Substitutions in a nanobody against an Anoxybacter fermentans helix-turn-helix protein

The target is an HTH cro/C1-type domain-containing protein from Anoxybacter fermentans, possibly a single domain of it. The site spans helical surface and adjoining loops and is rich in charged side chains. All structures and binding effects described here are computed, and none has been measured.

Target sequence: MKVNLEKLKNFLEERGWNEVIFARKMDLDYSYVYRVMRGQRGVGIKFLTRLIKLCDQNKLNFRDFIYLE

Starting nanobody (VHH): QVQLQESGGGLVQAGGSLRLSCAASGSIFNYRVMGWYRQAPGKQRELLASITYSGRTKYADSVKDRFTISRDNAKNTVYLQINSLKPEDTAVYYCNSAVILDDNSRDDYWGQGTQVTVSS

Structure prediction before any mutation:
């Protein structure tokens, strides 16, 4: 299971979120989010767990942001 | 002072065109979703078009073949080209800057509006 960063970026743009806002919504460190969104750091369990929470809180389907392998 | 400034409205005959402009400060333009709305007397304000910072657009079905939204990020300006105007397009047109925070929570800025009047 991998995160589709392109679809995630599109979601952020649809809401007008910059990465500072996104990091706050994810309750994650900005530097970590910055690197993940640029492919400079791998998506770990912490990021996935917080993305699931964000999706639940915003009534989003988590499956929309992942690759089906 | 005014954070969003619309211009380009006026009186136009049916079938005519106008180009609306909205100038904004960078703090309410950068990364935000920009939009154009209109409100006719006695009606609710309706979304016409929106554009993301990277340029992805959405349109209301009623206008999608006649209206074009664009943005110039270097000038902090959003435009609405409104073509083939009909008398039912008569309304005050508003510029909007938005961050959609959660379900029913938005951080919005609105301009004062510009009147578009389409004569038959």
């Amino acid at each position: 299971m991998k995160v589709n960063l392109e679809k995630l970026k599109n979601f952020l743009e649809e809401r007008g979120w910059n990465e500072v806002i996104f990091a706050r919504k994810m309750d994650l460190d900005y530097s970590y989010v910055y690197r993940v969104m640029r492919g400079q750091r791998g998506v770990g369990i912490k990021f996935l767990t917080r993305l699931i929470k964000l999706c639940d809180q915003n009534k989003l389907n988590f499956r929309d942001f992942i690759y089906l392998e | 002072q005014v954070q969003l400034q619309e211009s380009g409205g006026g009186l136009v005959q049916a079938g005519g065109s106008l180009r609306l402009s909205c100038a904004a400060s960078g703090s309410i333009f950068n990364y935000r979703v920009m939009g154009w709305y209109r409100q006719a007397p006695g009606k609710q304000r309706e979304l016409l078009a929106s554009i993301t910072y990277s340029g992805r657009t959405k349109y209301a079905d009623s206008v999608k073949d006649r209206f074009t939204i664009s943005r110039d990020n270097a000038k902090n300006t959003v435009y609405l080209q409104i073509n083939s105007l009909k008398p039912e397009d008569t309304a005050v047109y508003y510029c909007n800057s938005a961050v959609i925070l959660d379900d029913n929570s938005r951080d919005d800025y609105w301009g004062q509006g510009t009147q578009v009047t389409v004569s038959s």

Residues are numbered sequentially along each chain, without an antibody numbering scheme. In the starting model, the binder's CDR2 loop faces target Asn10, Glu13 and Glu14, and CDR1 rests against target Asn18. CDR3 runs along target Arg15, Gly16 and Trp17 and reaches Ile21, Lys25 and Lys59. Each round alters the running best, which is initially the starting design.

Round 1. The binder takes Arg32 to Tyr in CDR1, plus Thr52 to Ser and Arg56 to Leu in CDR2. Arg32 grazes target Gly16, Thr52 packs against Glu13 and Glu14, and Arg56 lies against Asn10 and forms a salt bridge with Glu14. With these substitutions, predicted binding weakens sharply. The variant has no reliable placement on the target, and the loss cannot be assigned to any one change.

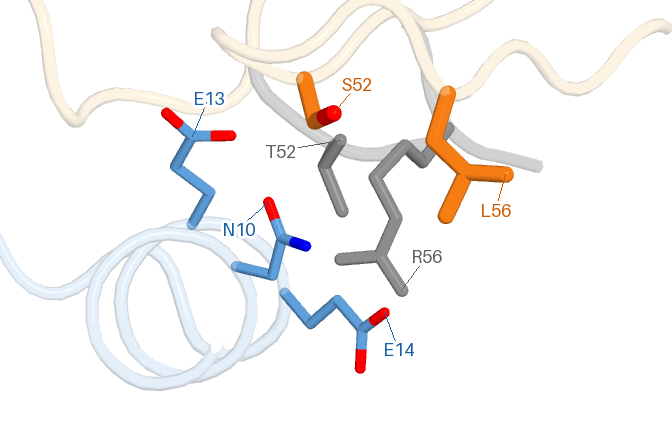
Arg56 to Leu and Thr52 to Ser near target Asn10, Glu13 and Glu14, with old side chains in gray, new ones in orange and target residues in blue. These views use one predicted model apiece and draw its polar contacts as dashes; a bond that most other predictions lack is treated as absent in the text.

Round 2. The substitution is Ile100 to Leu in CDR3. Ile100 packs against target Arg15, and its backbone hydrogen-bonds to the Arg15 backbone and to Trp17. The Leu100 variant shows greatly reduced binding in the model, with no dependable pose. Leucine is similarly hydrophobic but branches farther from the backbone, suggesting that exact shape matters here.

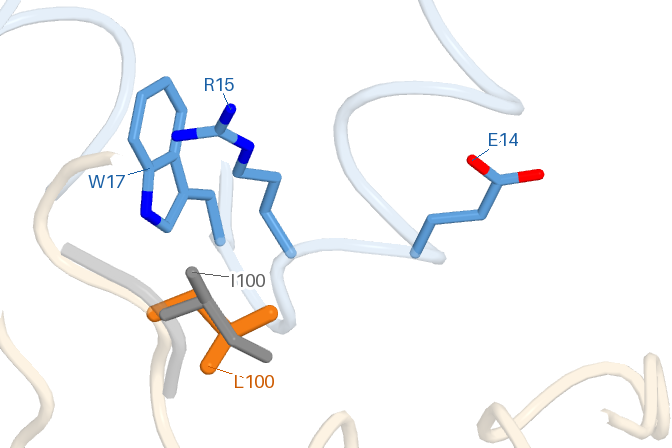
Ile100 to Leu near target Glu14, Arg15 and Trp17.

Round 3. Binder Arg32 to Tyr is combined with Lys58 to Tyr in CDR2 and Asp102 to His in CDR3. Arg32 brushes target Gly16, Lys58 forms a salt bridge with Glu14, and Asp102 lightly contacts Arg15 and Asn58. The model reports severely impaired binding and an uncertain pose. Tyrosine cannot replace the charge of Lys58, although either accompanying change could also be responsible.

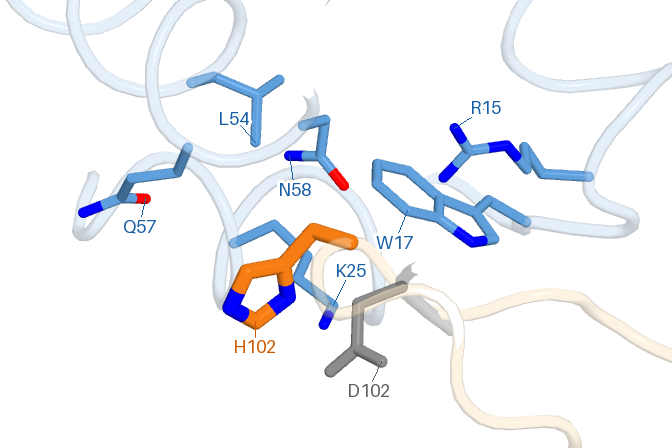
Asp102 to His, overlaid on the earlier pose, near target Arg15, Trp17, Lys25 and Asn58.

Round 4. The substitution is Val99 to Glu in CDR3, where valine packs against target Gly16 and Ile21. Versus the running best, the Glu99 variant is predicted to be much the weaker binder. No convincing complex emerges, plausibly because a carboxylate is costly to bury against this nonpolar patch.

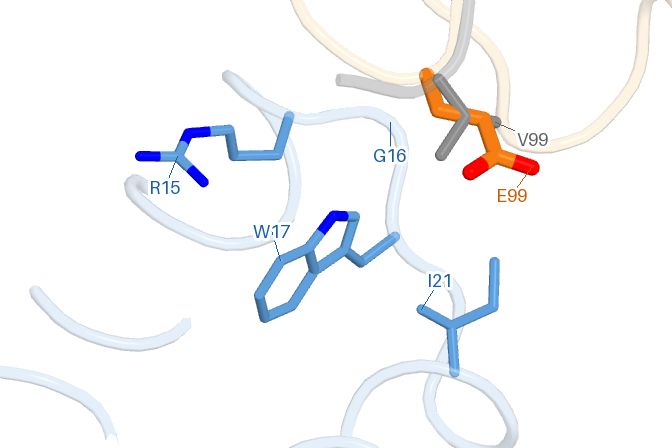
Val99 to Glu, overlaid on the earlier pose, near target Gly16 and Ile21.

Round 5. The substitution is Leu101 to Pro in CDR3. The Leu101 backbone hydrogen-bonds to target Lys25. The binder with Pro101 is expected to bind less avidly than the running best, and its position is unresolved. Proline restricts backbone geometry and may distort the loop that presents this bond.

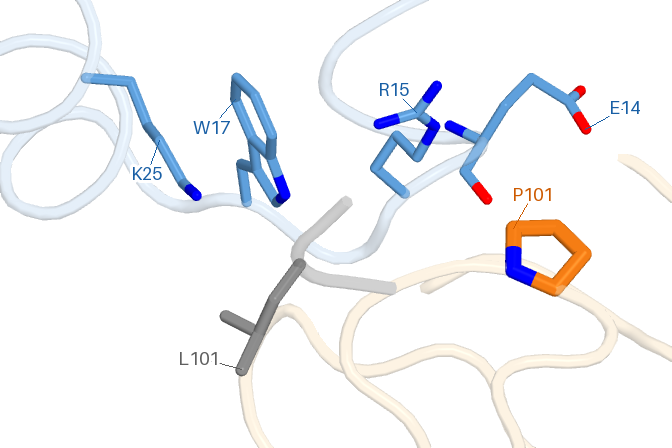
Leu101 to Pro, overlaid on the earlier pose, near target Arg15, Trp17 and Lys25.

Round 6. Binder Ile100 to Gln changes the residue that packs on target Arg15 and makes backbone hydrogen bonds to Arg15 and Trp17. With Gln100, predicted binding falls steeply, and no trustworthy pose results. Glutamine is flexible and polar and, like leucine, lacks the branch next to the backbone that may steady this segment.

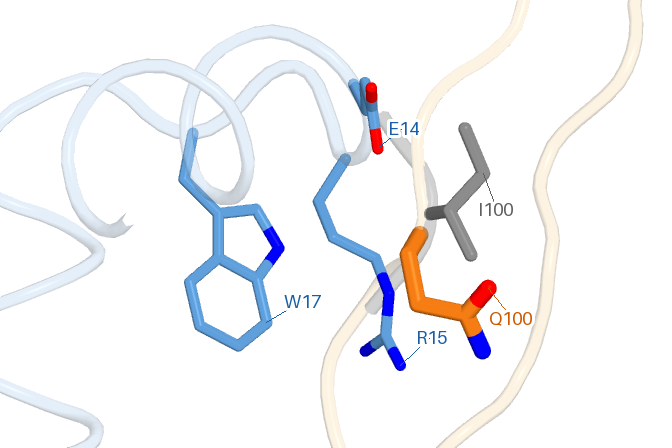
Ile100 to Gln near target Glu14, Arg15 and Trp17.

Round 7. The binder takes Thr52 to Ile, Ile100 to Val and Leu101 to His. The original residues contact target Glu13 and Glu14, Arg15 and Trp17, and Lys25, respectively. This variant shows much lower computed binding and cannot be placed with confidence. Both CDR2 and CDR3 are altered, so the cause is not isolated.

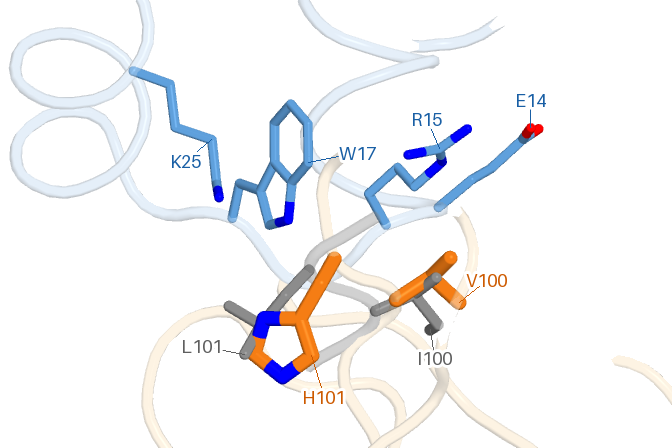
Ile100 to Val and Leu101 to His near target Arg15, Trp17 and Lys25.

Round 8. Ile100 to Val is tested alone, at the binder's contact with target Arg15 and Trp17. The model again gives severely impaired binding without a settled pose, so this change could suffice to explain round 7. Valine keeps the branch next to the backbone but is one carbon shorter. Together with leucine and glutamine, it suggests that the position needs both the branching and the reach of isoleucine.

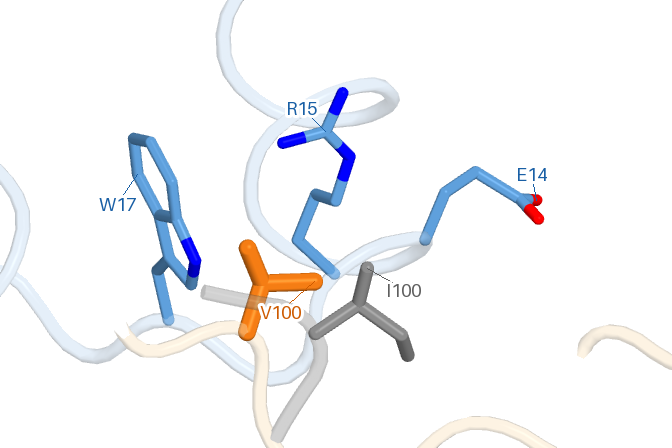
Ile100 to Val, overlaid on the earlier pose, near target Glu14, Arg15 and Trp17.

Round 9. Binder Lys58 to Asp reverses the charge of a residue paired with target Glu14. Versus the running best, the Asp58 variant is predicted to be by far the weaker binder. Its placement is unreliable, probably because attraction to the glutamate gives way to repulsion.

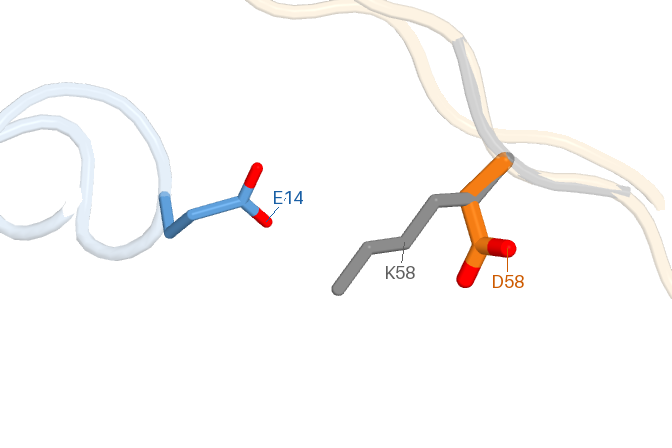
Lys58 to Asp, overlaid on the earlier pose, near target Glu14.

Round 10. Binder Arg56 to Gly removes a side chain that packs on target Asn10 and forms a salt bridge with Glu14. The binder with Gly56 is expected to bind about as avidly as the running best. Glycine makes no persistent target contact, so the arginine's interactions appear dispensable, perhaps because Lys58 can still pair with Glu14. The starting design remains the running best.

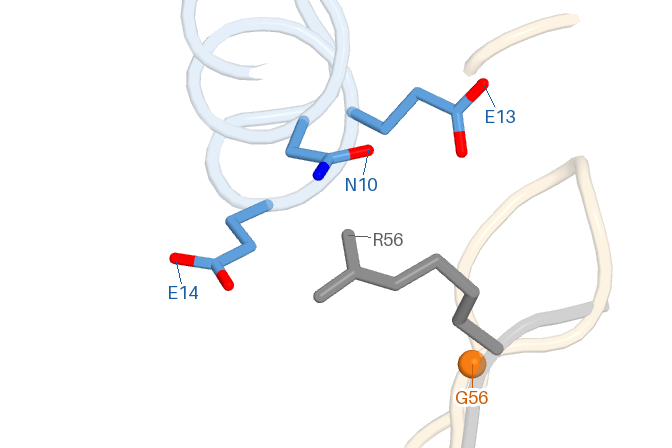
Arg56 to Gly near target Asn10, Glu13 and Glu14.

Round 11. Binder Thr52 to Val replaces a hydroxyl with a methyl group in a side chain that packs against target Glu13 and Glu14. With Val52, predicted binding improves, and the variant becomes the running best. Valine contacts the same glutamates. It keeps nearly the shape of threonine and may lie more favorably against their nonpolar stems.

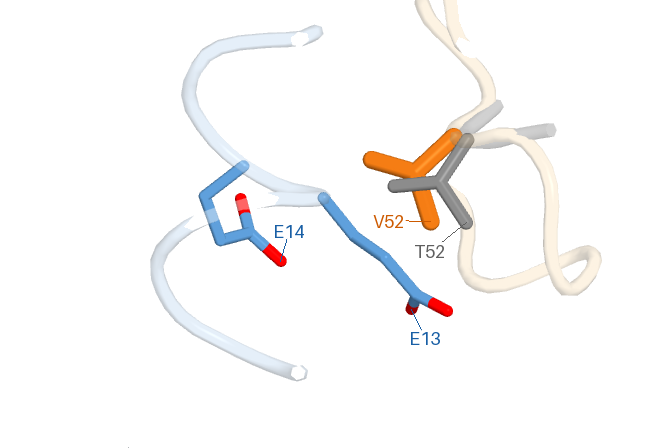
Thr52 to Val near target Glu13 and Glu14.

Round 12. The substitution is Val52 to Arg, at the same binder contact with target Glu13 and Glu14. The Arg52 variant shows drastically reduced binding in the model and no credible pose. Although its charge complements the glutamates, arginine is probably too large for a space that suits threonine and valine.

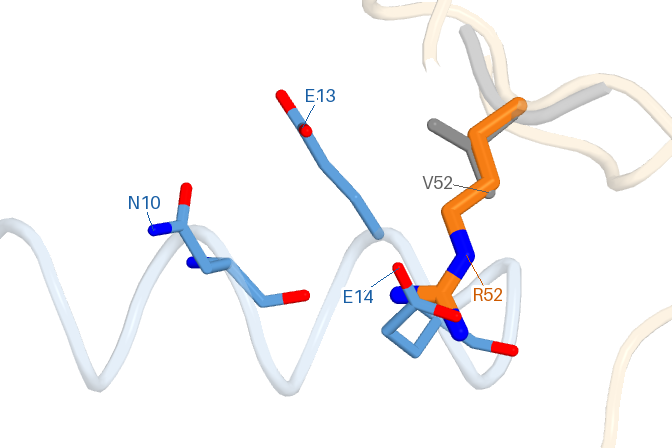
Val52 to Arg, overlaid on the earlier pose, near target Asn10, Glu13 and Glu14.

Round 13. Tyr31 to Thr and Val33 to Ile in CDR1 accompany Ile100 to Leu. Tyr31 packs on target Asn18, Val33 skims Glu13 through Gly16, and Ile100 engages Arg15 and Trp17. The model indicates heavily impaired binding and leaves the pose undetermined. Leu100 alone had a similar effect in round 2, so little can be inferred about the CDR1 changes.

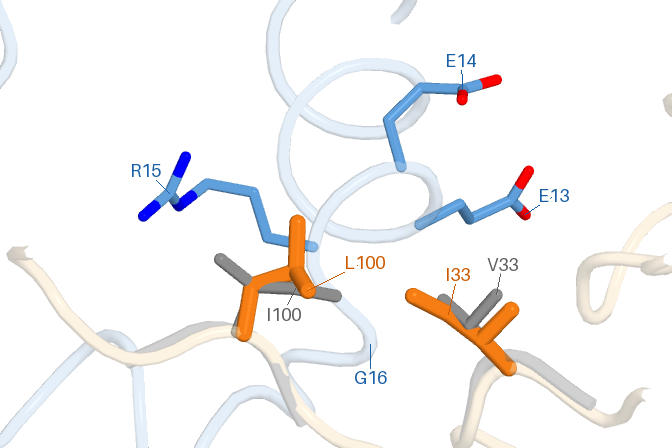
Ile100 to Leu and Val33 to Ile near target Glu13, Glu14, Arg15 and Gly16.

Round 14. The binder takes Tyr31 to His, Val33 to Pro and, in CDR3, Ala98 to Ser. Tyr31 rests on target Asn18, Val33 grazes Glu13 through Gly16, and Ala98 brushes Arg15 and Gly16. Versus the running best, this variant is predicted to be a far weaker binder. No firm pose is found. Proline may disturb the end of CDR1, but the individual effects cannot be separated.

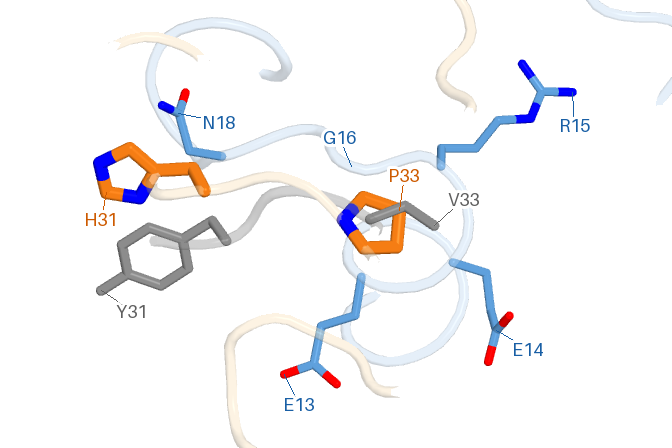
Val33 to Pro and Tyr31 to His near target Glu13 through Gly16 and Asn18.

Round 15. The substitution is Ser54 to Phe in CDR2, where serine hydrogen-bonds to target Glu13. The binder with Phe54 is expected to bind less avidly than the running best. The ring packs against Glu13, but the hydrogen bond is gone, and nonpolar contact is likely a poor substitute beside a carboxylate.

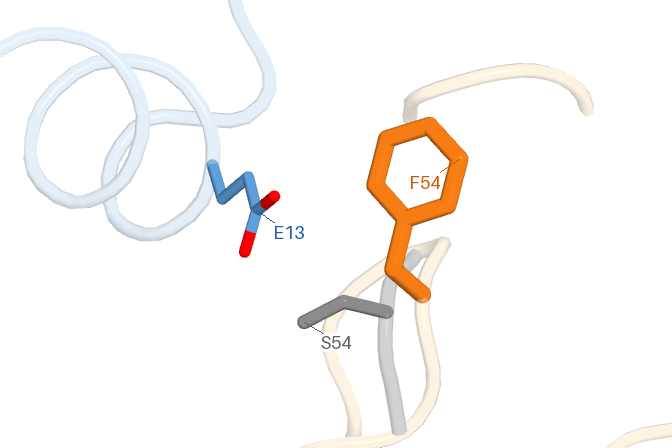
Ser54 to Phe near target Glu13.

Round 16. The substitution is Tyr53 to Lys in CDR2, at a residue with no consistent target contact. With Lys53, predicted binding improves, and the substitution joins Val52 in the running best. Lysine makes only marginal contact with target Glu13, so any benefit may come from longer-range attraction to the acidic helix face.

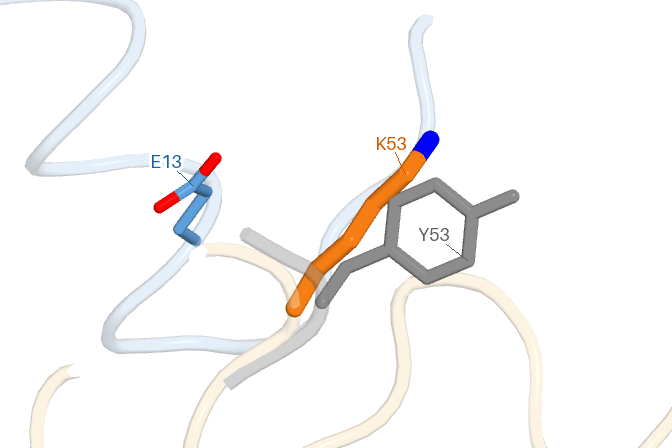
Tyr53 to Lys near target Glu13.

Round 17. Binder Arg32 to Gln is made at a position that only grazes target Gly16. The Gln32 variant shows much poorer computed binding. Glutamine still grazes Gly16, while binder Tyr31 gains packing on target Trp17 and binder Val99 loses its packing on Ile21. Arg32 may therefore help position the loops, which would also fit the Tyr32 variants of rounds 1 and 3.

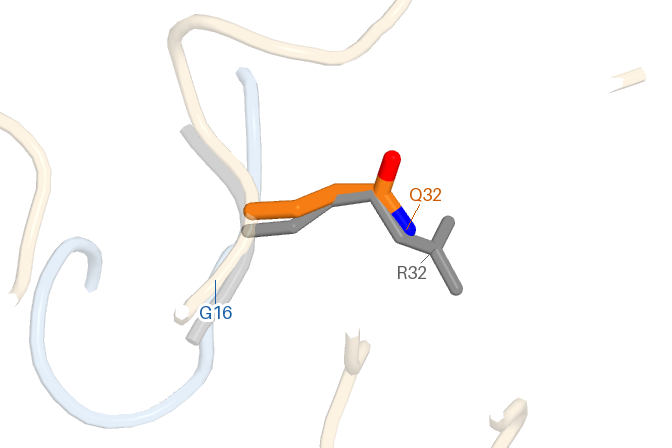
Arg32 to Gln near target Gly16.

Round 18. Ile28 to Leu and Tyr31 to Thr in CDR1 are combined with Asp103 to Glu in CDR3. Ile28 has no lasting target contact, and Tyr31 packs on target Asn18. Asp103, salt-bridged to target Lys59 at the start, only brushes it in the running best. The model predicts improved binding, and all three substitutions are retained. Leu28 still makes no steady contact, Thr31 packs on Asn18 and Glu103 forms a salt bridge with Lys59, while binder Val52 loses its packing on Glu14. The longer reach of glutamate may help, but no substitution is isolated.

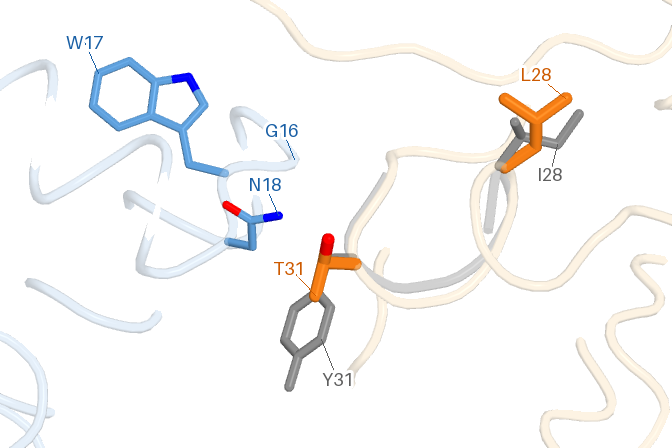
Tyr31 to Thr and Ile28 to Leu, shown with target Gly16, Trp17 and Asn18.

The round 18 design is the best overall, carrying Ile28 to Leu, Tyr31 to Thr, Thr52 to Val, Tyr53 to Lys and Asp103 to Glu. Its predicted binding is far better than that of the start, although confidence in the modelled interface is only moderate.

Final sequence: QVQLQESGGGLVQAGGSLRLSCAASGSLFNTRVMGWYRQAPGKQRELLASIVKSGRTKYADSVKDRFTISRDNAKNTVYLQINSLKPEDTAVYYCNSAVILDENSRDDYWGQGTQVTVSS

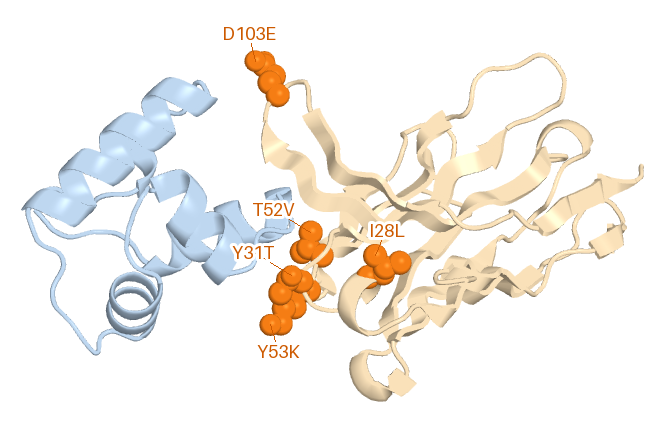
The final complex, with the target in pale blue, the binder in pale orange and side chains that differ from the start as orange spheres.

Against this target, the predictions favor a closely fitted CDR3: nonpolar Val99 against target Gly16 and Ile21, isoleucine specifically at binder position 100 against Arg15, and a backbone able to hydrogen-bond to Arg15, Trp17 and Lys25. Binder Glu103 pairs with target Lys59 and Thr31 covers Asn18, though neither is shown to help on its own.

Facing target Glu13 and Glu14, the predictions favor a compact nonpolar residue at binder position 52, a small hydrogen-bond donor at 54, and lysines at 53 and 58. Binder Arg56 bridges both glutamates in the final model but appeared replaceable earlier, whereas Arg32 seems important despite its slight contact. The predictions disfavor acids at binder positions 58 and 99, bulky residues at 52 and 54, proline at 101, and even conservative replacements of Ile100.